Designing an antibody against the ribonuclease P protein

The binder covers a mostly helical surface of the protein component of ribonuclease P from Acidobacteriota, where hydrophobic side chains lie among polar and charged ones. It is an antibody Fv, a pair of heavy-chain and light-chain variable domains.

Target sequence: MPKSISLRKSQEFRTVYEKGKRLDGHFITVFVSPNHLDCHRLGITASRKVSLRAVDRNRLKRLIRETFRLSEIVVSSTEKRYDWVINVKRSLLKVKLADSLKDFQRLISCLAIEEESKTYQAGQEKP

Starting antibody: VH: QVQLQQSGAELVKPGASVKISCKASGYTFTDFDINWVKQRPGKGLEWIGQIDADNGETNYNGKFKGKATLTADKSSSTAYMQFSSLTSEDSAVYFCARSRRGLMKYFDYWGQGTTLTVSS VL: DIQMTQTTSSLSASLGDRVSISCRASQDVYVLLNWYQQKPDGTVKLLIHYAEHLASGVPSRFSGSGFGTDYSLTITNLEQEDIATYFCQQTLNTQTTFGAGTKLEIK

A model of the two together, with the target as the first chain:
Amino acid sequence: MPKSISLRKSQEFRTVYEKGKRLDGHFITVFVSPNHLDCHRLGITASRKVSLRAVDRNRLKRLIRETFRLSEIVVSSTEKRYDWVINVKRSLLKVKLADSLKDFQRLISCLAIEEESKTYQAGQEKP
Amino acid sequence: QVQLQQSGAELVKPGASVKISCKASGYTFTDFDINWVKQRPGKGLEWIGQIDADNGETNYNGKFKGKATLTADKSSSTAYMQFSSLTSEDSAVYFCARSRRGLMKYFDYWGQGTTLTVSS
Amino acid sequence: DIQMTQTTSSLSASLGDRVSISCRASQDVYVLLNWYQQKPDGTVKLLIHYAEHLASGVPSRFSGSGFGTDYSLTITNLEQEDIATYFCQQTLNTQTTFGAGTKLEIK
């Protein structure tokens, strides 16, 4: 992922955690905050609580980067552009790319529907 | 209650033109797109195109470019689809359907359908 | 264009049954898939969008699932009013396409 698309600063992660919406999947937790940019940005957290082994944590981070990249079309279906922080769960250790993709794309669809519902309600007029 | 009310059945000869209307009520017409869908017996559903009800911008299925013309009248909350140079292959039921603007589209409300019969 | 294939054109089942209708895309559609119900009188209604999310007012006995190229619509506790033809639709790009439909009948 190009550096201009990644979250890098601790303050950027903290902003998403504090102000963002939390979406819980089977294998990941996703935090999203509108960024008012023309692109999505991604940060990934794999804590030592998931695995003490750095090789495991690095593998999971690569899996999530691949998941995000392969989901770019669905991510782009949202109306807004977001800063994304993805926290991996221990359950991700036992699954493959297809499972990660399914979990993530389902969460994106939930976000998109929520956007559409708010816009739809705001645009409804009385009879 | 959102409603899309289409004009009645049409019986026409080959080579003729026809204009089918879709009158919207129960919502702000200019906030949504209107889509048109063709259904031939046993052939399923084909998307014809869409029109932005606010600015009149259209997007067509390439199969129907030059065949169908989509227009909208904001003052009457009515969308129109006009066909030219009709053939027997144009005999079908035609639906209008509403969708929200954006990348992802789903047609949440449909008109009742207009049967077009092209008979020589 | 993305082709949507519903290999079963007609399906017969009994009241109370559980049935599933399949839809396959010619390429990954990234859960950008909808299901519609067309009643025998011709009226069309949105059932599901984003592969699994029920439209407003749709009974919970309807559910959608799927990922990638393979999607399904499931109806549990089949009722008489479920007699209809069911269509899938991909909306990955502007050139949206539909499956040919699966007609559900109650025997």
């Amino acid at each position: 992922m190009p550096k201009s698309i990644s979250l890098r600063k601790s303050q950027e992660f903290r902003t998403v955690y504090e102000k963002g919406k939390r979406l819980d999947g089977h294998f990941i937790t996703v935090f999203v905050s509108p960024n008012h940019l023309d692109c999505h940005r991604l940060g990934i957290t794999a804590s030592r609580k998931v695995s003490l082994r750095a090789v495991d944590r690095n593998r999971l981070k690569r899996l999530i980067r691949e998941t995000f990249r392969l989901s770019e079309i669905v991510v782009s279906s949202t109306e807004k552009r977001y800063d994304w922080v993805i926290n991996v769960k221990r359950s991700l250790l036992k699954v493959k790319l297809a499972d990660s993709l399914k979990d993530f794309q389902r969460l994106i669809s939930c976000l998109a529907i929520e956007e559409e519902s708010k816009t739809y309600q705001a645009g409804q007029e009385k009879p | 209650q959102v409603q899309l009310q289409q004009s009645g059945a049409e019986l026409v000869k080959p080579g003729a033109s026809v204009k089918i209307s879709c009158k919207a009520s129960g919502y702000t017409f200019t906030d949504f797109d209107i889509n048109w869908v063709k259904q031939r017996p046993g052939k399923g559903l084909e998307w014809i195109g869409q029109i932005d009800a606010d600015n009149g911008e259209t997007n067509y299925n390439g199969k129907f470019k030059g065949k169908a013309t989509l227009t909208a009248d904001k003052s009457s909350s009515t969308a129109y689809m006009q066909f030219s140079s009709l053939t027997s292959e144009d005999s079908a039921v035609y639906f209008c359907a509403r969708s929200r603007r954006g990348l992802m589209k789903y047609f949440d409300y449909w008109g009742q359908g207009t049967t077009l019969t092209v008979s020589s | 264009d993305i082709q949507m294939t519903q290999t079963t054109s007609s399906l017969s089942a009994s009241l109370g049954d559980r049935v599933s209708i399949s839809c396959r895309a010619s390429q990954d559609v990234y859960v950008l898939l909808n299901w519609y119900q067309q009643k025998p009188d011709g009226t069309v209604k949105l059932l599901i969008h984003y592969a699994e999310h029920l439209a407003s007012g749709v009974p919970s006995r309807f559910s959608g699932s799927g990922f990638g190229t393979d999607y399904s619509l499931t109806i549990t506790n089949l009722e008489q009013e479920d007699i209809a033809t069911y269509f899938c639709q991909q909306t990955l790009n502007t050139q949206t396409t539909f499956g040919a439909g699966t007609k559900l009948e109650i025997k």

Nothing here was measured in a lab: every structure and every outcome is a computer prediction. Residues are numbered sequentially along each chain, not by an antibody scheme. Antibody residues are marked heavy-chain or light-chain, and CDRs are the antibody's binding loops. Each variant is made from, and compared with, the parent sequence, meaning the best design so far.

1. Is light-chain V31E likely to strengthen binding? Prediction: No, it probably weakens it greatly. In CDR-L1, the valine rests against target Q105. With glutamate there, the antibody has no reliable placement on the target. A plausible reason is that this spot shields the side chain from water, which suits a hydrocarbon but is costly for a charge. The valine stays.

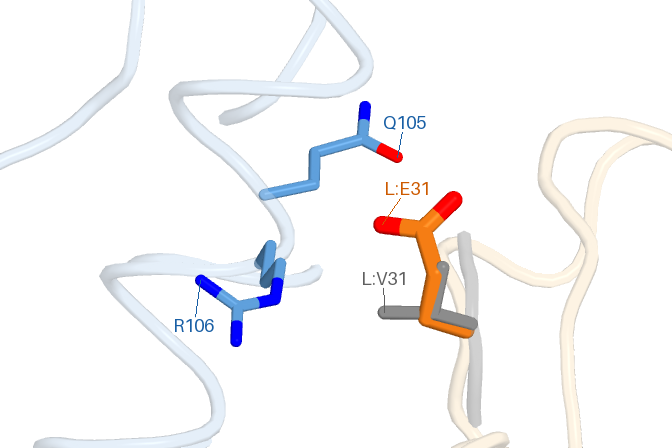
Light-chain V31E is overlaid on the parent's pose near target Q105 and R106, with the old side chain gray, the new one orange and target residues blue. Here and below, any dashes link polar atoms that lie close in one sampled model; some don't hold up in repeat predictions, and the text doesn't count them.

2. Is heavy-chain R98Y a good or a bad idea for binding? Prediction: Neither, really; binding holds steady. This arginine at the base of CDR-H3 lies against target Y120 and hydrogen-bonds to it. The tyrosine makes no lasting contact, and light-chain Y50 also stops packing against target E116. Those contacts seem dispensable, but with nothing gained, the parent sequence stands.

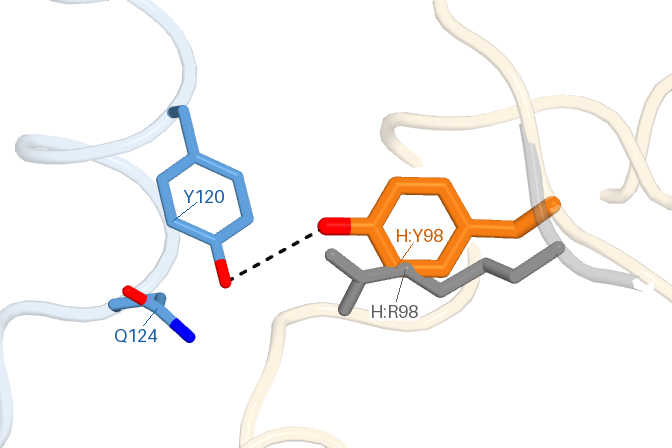
Heavy-chain R98Y is shown with target Y120 and Q124.

3. Is the heavy-chain G26N variant better than, worse than or the same as the parent sequence? Prediction: About the same. The glycine, in CDR-H1, only grazes target Q124, and the asparagine finds no regular partner. Heavy-chain R98 loses its packing against target Y120, and light-chain H53 its packing against target C110, at no evident cost. Position 26 appears peripheral, and the change is dropped.

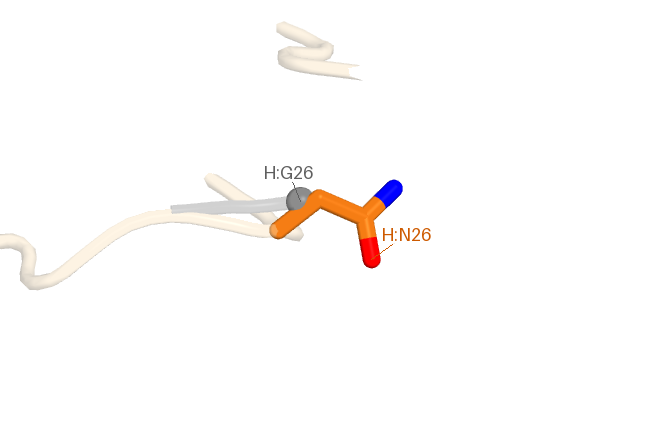
Heavy-chain G26N is shown, with no target residue near enough to draw.

4. Does the light-chain Y30W variant gain or lose affinity? Prediction: It loses affinity. The CDR-L1 tyrosine lies against target V74 and Q105, while the tryptophan variant settles into no dependable pose. Tryptophan offers more hydrophobic surface, but its double ring may be too bulky for the space between these helical stretches. The parent sequence is kept.

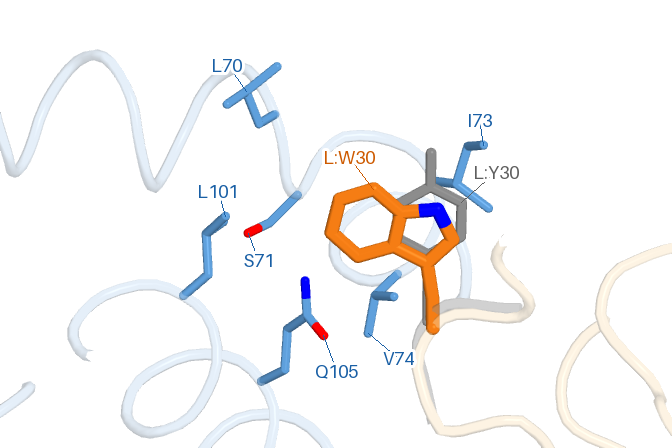
Light-chain Y30W is shown among target L70, S71, I73, V74, L101 and Q105.

5. Is heavy-chain G26Y+T28Y with light-chain V31S likely to strengthen binding? Prediction: No, it probably weakens it sharply. In the parent sequence, heavy-chain G26 brushes target Q124, heavy-chain T28 hydrogen-bonds to target E125, and light-chain V31 meets target Q105. The variant cannot be placed with confidence. Two new rings could crowd CDR-H1, or serine could be too small and polar to replace valine, but the effects cannot be separated. All three changes are discarded.

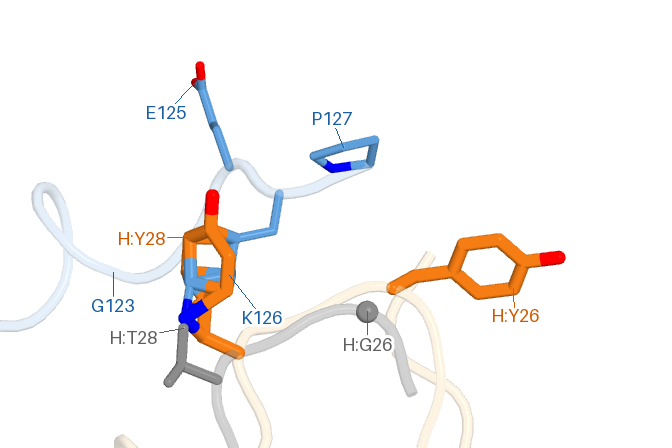
Heavy-chain G26Y+T28Y is shown with target G123, E125, K126 and P127.

6. Heavy-chain M104R: good idea or bad idea for binding? Prediction: Good idea; affinity rises. The CDR-H3 methionine makes only glancing contact with target E116, and the arginine has no steady contact of its own. The visible gain is nearby, where heavy-chain R100 forms a hydrogen bond to the backbone of target E116. The change may act indirectly by settling the loop, though the contacts do not establish that. This variant becomes the parent sequence.

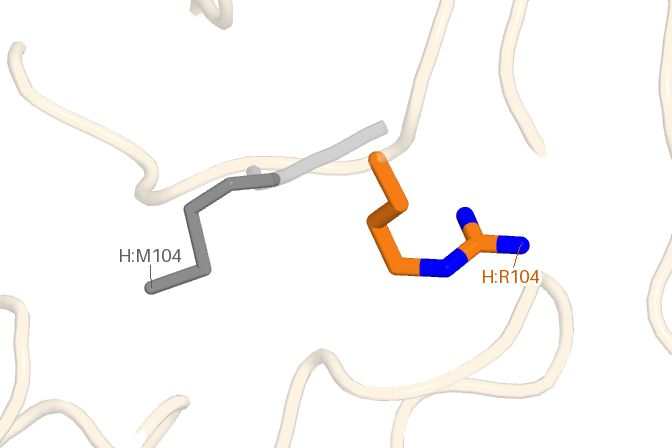
Heavy-chain M104R is shown with the earlier binder overlaid on the variant's pose, and no target residue is near enough to draw.

7. Does light-chain L92W make binding better, worse or no different? Prediction: Much worse. Leucine in CDR-L3 meets target I73, a natural pairing of two branched hydrocarbons. With tryptophan, no trustworthy pose emerges. The broad, rigid double ring probably fits poorly here, so the leucine stays.

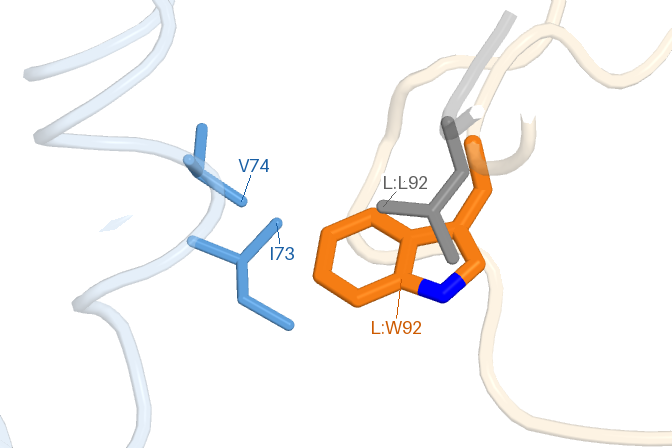
Light-chain L92W is shown with target I73 and V74.

8. Does light-chain Y50K gain or lose affinity for the target? Prediction: It loses a great deal. This CDR-L2 tyrosine spreads across target S109, A112, I113 and E116, and hydrogen-bonds to E116. Lysine might seem a good partner for that glutamate, yet the variant has no convincing placement. A thin, charged chain probably cannot replace a flat ring over alanine and isoleucine. The change is dropped.

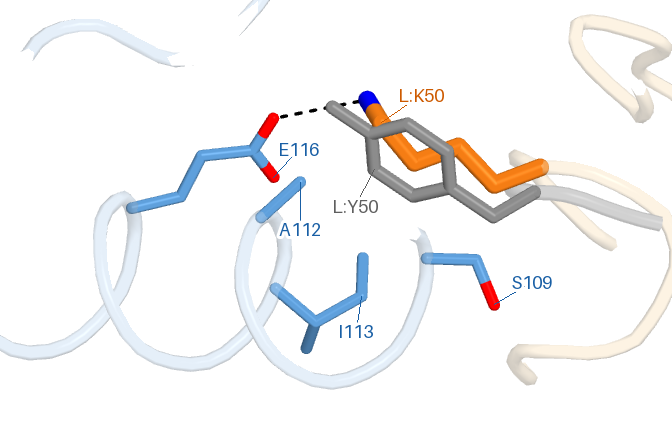
Light-chain Y50K is shown with target S109, A112, I113 and E116.

9. Is heavy-chain D31T likely to strengthen binding? Prediction: No, it is probably neutral. The CDR-H1 aspartate hardly reaches target G123, and threonine holds no contact. Heavy-chain R104 comes to rest against target S77, without evident benefit. The charge at this edge seems to matter little, and the parent sequence is unchanged.

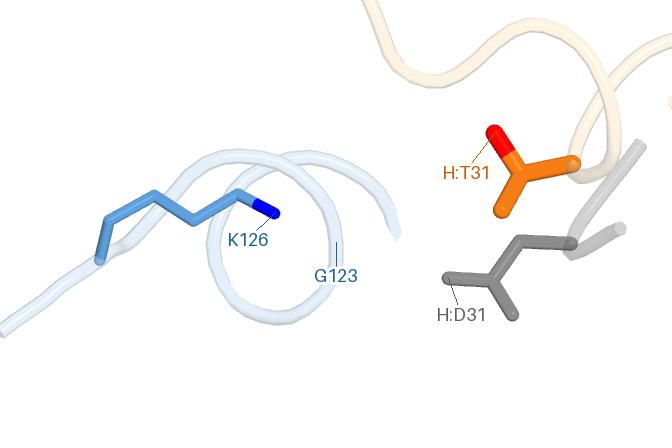
Heavy-chain D31T is shown with target G123 and K126.

10. Is light-chain Y30Q a good or a bad idea? Prediction: Good idea; affinity rises substantially. In the current parent sequence, the tyrosine leans on target I73 and V74. Glutamine keeps both contacts, adds target S71, and hydrogen-bonds to the backbone of target L70, I73 and V74. Light-chain L32 now also meets target I73 and V74, and light-chain F67 reaches target A98, while light-chain Y50 stops packing against target E116.

Glutamine's slim, flexible side chain ends in an amide that can both donate and accept hydrogen bonds. It likely reaches backbone groups that a ring cannot and lets its neighbours draw closer, which would also fit the result with tryptophan. This variant becomes the parent sequence.

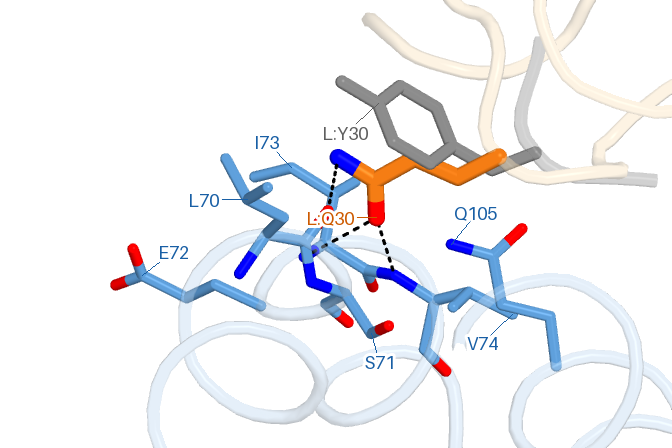
Light-chain Y30Q is shown among target L70, S71, E72, I73, V74 and Q105.

11. Is heavy-chain I34M with light-chain V31I+L92Y better than, worse than or the same as the parent sequence? Prediction: About the same. Heavy-chain position 34, in CDR-H1, stays clear of the target with either residue. Light-chain I31 keeps valine's contact with target Q105 and adds V74, while light-chain Y92 meets target I73 as leucine does. Heavy-chain K105 gains a hydrogen bond to the backbone of target S77, and light-chain F67 loses target A98. These shifts may cancel or may each be minor. The variant is not adopted.

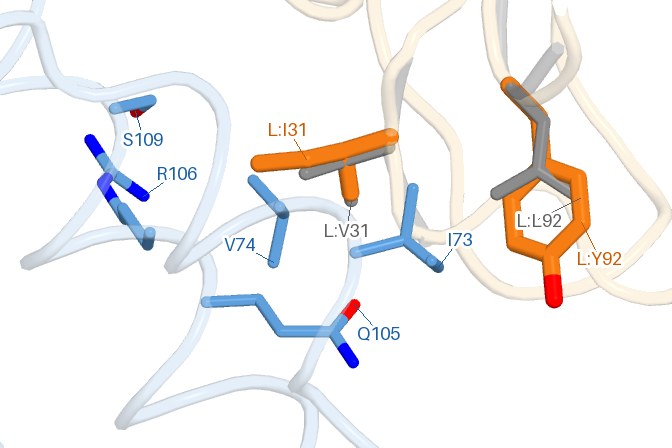
Light-chain V31I+L92Y is shown with target I73, V74, Q105, R106 and S109.

12. Does heavy-chain I34M alone gain or lose affinity? Prediction: Neither; affinity is conserved. One hydrophobic side chain replaces another at a position that usually faces the domain's interior, and neither holds a contact with the target. The parent sequence stands.

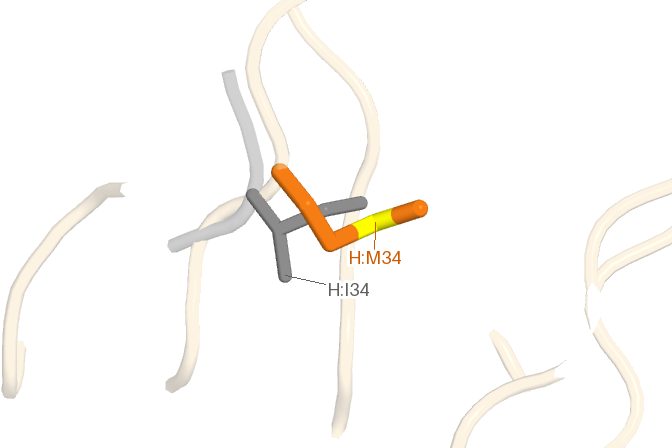
Heavy-chain I34M is shown, with no target residue within drawing range.

13. Is light-chain L92Y alone likely to strengthen binding? Prediction: No, it is probably neutral. Tyrosine takes over leucine's contact with target I73, and light-chain F67 again loses target A98. A single ring thus appears tolerable where tryptophan's double ring does not, although tryptophan was tried in an earlier parent sequence. Leucine is retained.

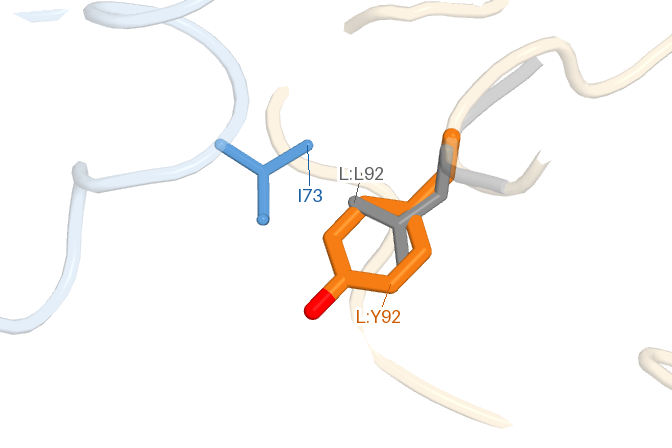
Light-chain L92Y is shown with target I73.

14. Heavy-chain I34M+Y106H with light-chain V31I: good idea or bad idea? Prediction: Good idea; binding improves. Heavy-chain M34 again stays off the target. In CDR-H3, heavy-chain Y106 lies against target E116 and hydrogen-bonds to it, whereas the smaller histidine only skims it. Light-chain I31 adds target V74 to its contact with Q105. Light-chain Y50 also gains target V74, along with a hydrogen bond to target S77.

The antibody may be trading a hold on target E116 for a closer fit around V74 and S77. No single change can take the credit, since I34M is neutral alone and the other two are never tried singly. All three enter the parent sequence.

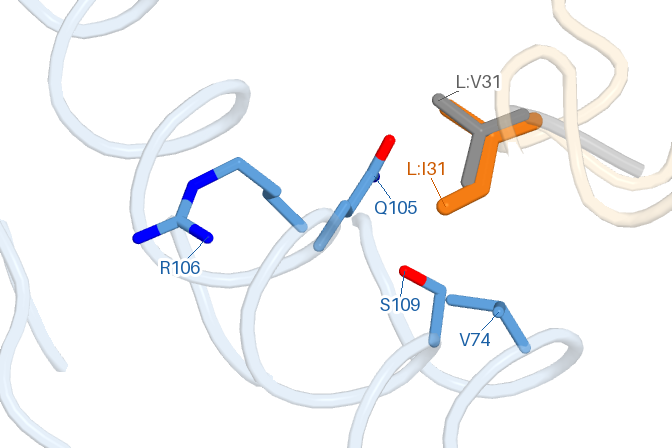
Light-chain V31I is shown with target V74, Q105, R106 and S109.

15. Does light-chain Y50R leave binding better, worse or the same? Prediction: Far worse. Arginine preserves the tyrosine's hydrogen bond to target S77 and its contacts with S109, A112 and I113, but loses V74. Light-chain I31 also loses target V74, and light-chain H53 gives up its hydrogen bond to target S109 and its packing against C110. Together with the lysine result, this suggests that the patch prefers an uncharged ring to a flexible cation. The tyrosine stays.

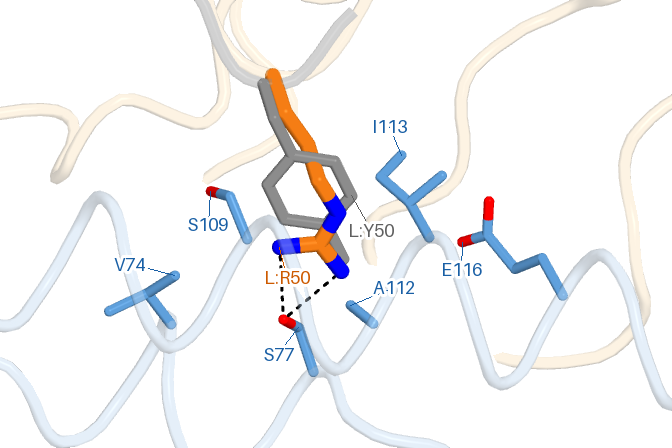
Light-chain Y50R is shown with target V74, S77, S109, A112, I113 and E116.

16. Does heavy-chain F32T+R100W+R104I gain or lose affinity? Prediction: It loses affinity. In CDR-H1, heavy-chain F32 rests on target Y120, a contact threonine does not keep. Heavy-chain R100 by now holds target E116 through packing, a salt bridge and a backbone hydrogen bond, while tryptophan lies against target Y120 instead. Heavy-chain R104 meets target I73 and S77, but isoleucine reaches only S77. Light-chain I31 and Y50 both lose target V74, and the latter loses its bond to target S77. The missing salt bridge is a plausible cause, though any of the changes could contribute. None is kept.

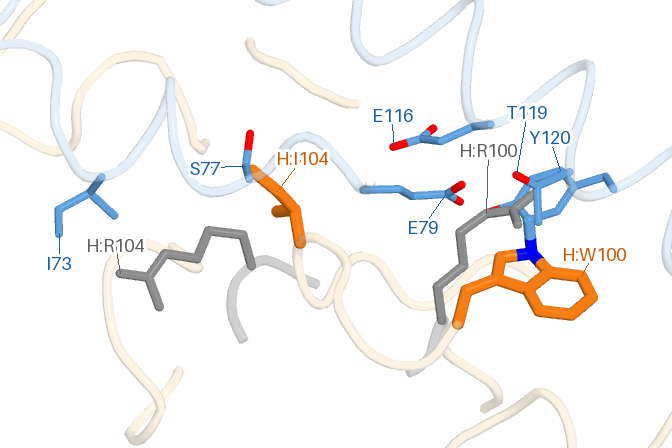
Heavy-chain R100W+R104I is shown with target I73, S77, E79, E116, T119 and Y120.

17. Is heavy-chain R100G with light-chain I31E+L32I likely to strengthen binding? Prediction: No, it probably weakens it severely. The variant has no reliable pose. Glycine removes the side chain that pairs with target E116. Glutamate puts a charge where light-chain I31 meets target V74 and Q105, and isoleucine reshapes the CDR-L1 residue that touches target I73 and V74. Glutamate at this position was already unfavorable alone in variant 1, so it is a suspect, but the blame cannot be divided. The parent sequence stands.

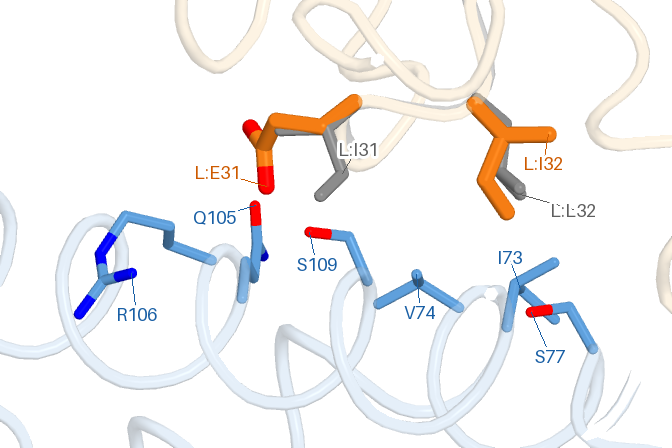
Light-chain I31E+L32I is overlaid on the parent's pose near target I73, V74, S77, Q105, R106 and S109.

The best design overall is variant 14, which carries heavy-chain I34M+M104R+Y106H and light-chain Y30Q+V31I. It is predicted to bind far better than the starting antibody, and its interface is modelled with confidence.

Final antibody: VH: QVQLQQSGAELVKPGASVKISCKASGYTFTDFDMNWVKQRPGKGLEWIGQIDADNGETNYNGKFKGKATLTADKSSSTAYMQFSSLTSEDSAVYFCARSRRGLRKHFDYWGQGTTLTVSS VL: DIQMTQTTSSLSASLGDRVSISCRASQDVQILLNWYQQKPDGTVKLLIHYAEHLASGVPSRFSGSGFGTDYSLTITNLEQEDIATYFCQQTLNTQTTFGAGTKLEIK

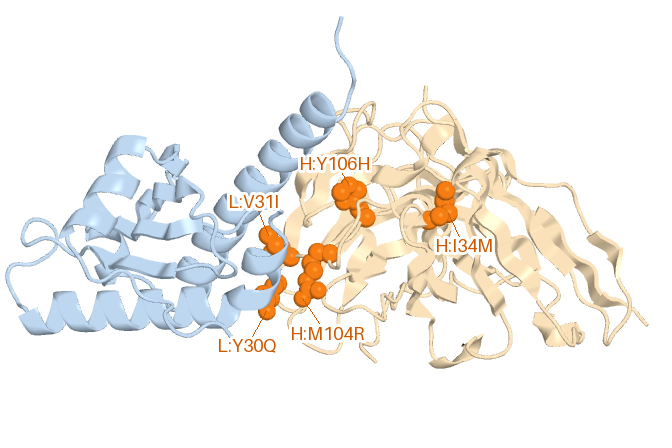
The whole final complex is shown with the target pale blue, the binder pale orange and the side chains that differ from the start as orange spheres.

What does this target want from a binder? The predictions favor a close light-chain fit around target I73 and V74. That means a slim, neutral hydrogen-bonding side chain, glutamine, at light-chain 30, with hydrophobic support from valine or isoleucine at 31, leucine at 32, and leucine or tyrosine at 92. They also favor tyrosine at light-chain 50, covering target S109, A112 and I113. Light-chain H49, E52, H53 and F67 extend the modelled interface along target A98 to I113, but were never varied.

On the heavy chain, the predictions favor arginine at 104. The best design also keeps heavy-chain R100 against target E116 and heavy-chain F32 against target Y120, though these were changed only in combinations. The changes tried singly at heavy-chain 26, 31, 34 and 98 make little predicted difference. The predictions argue against tryptophan at light-chain 30 or 92, glutamate at light-chain 31, and lysine or arginine at light-chain 50, even where an opposite charge on the target lies temptingly close.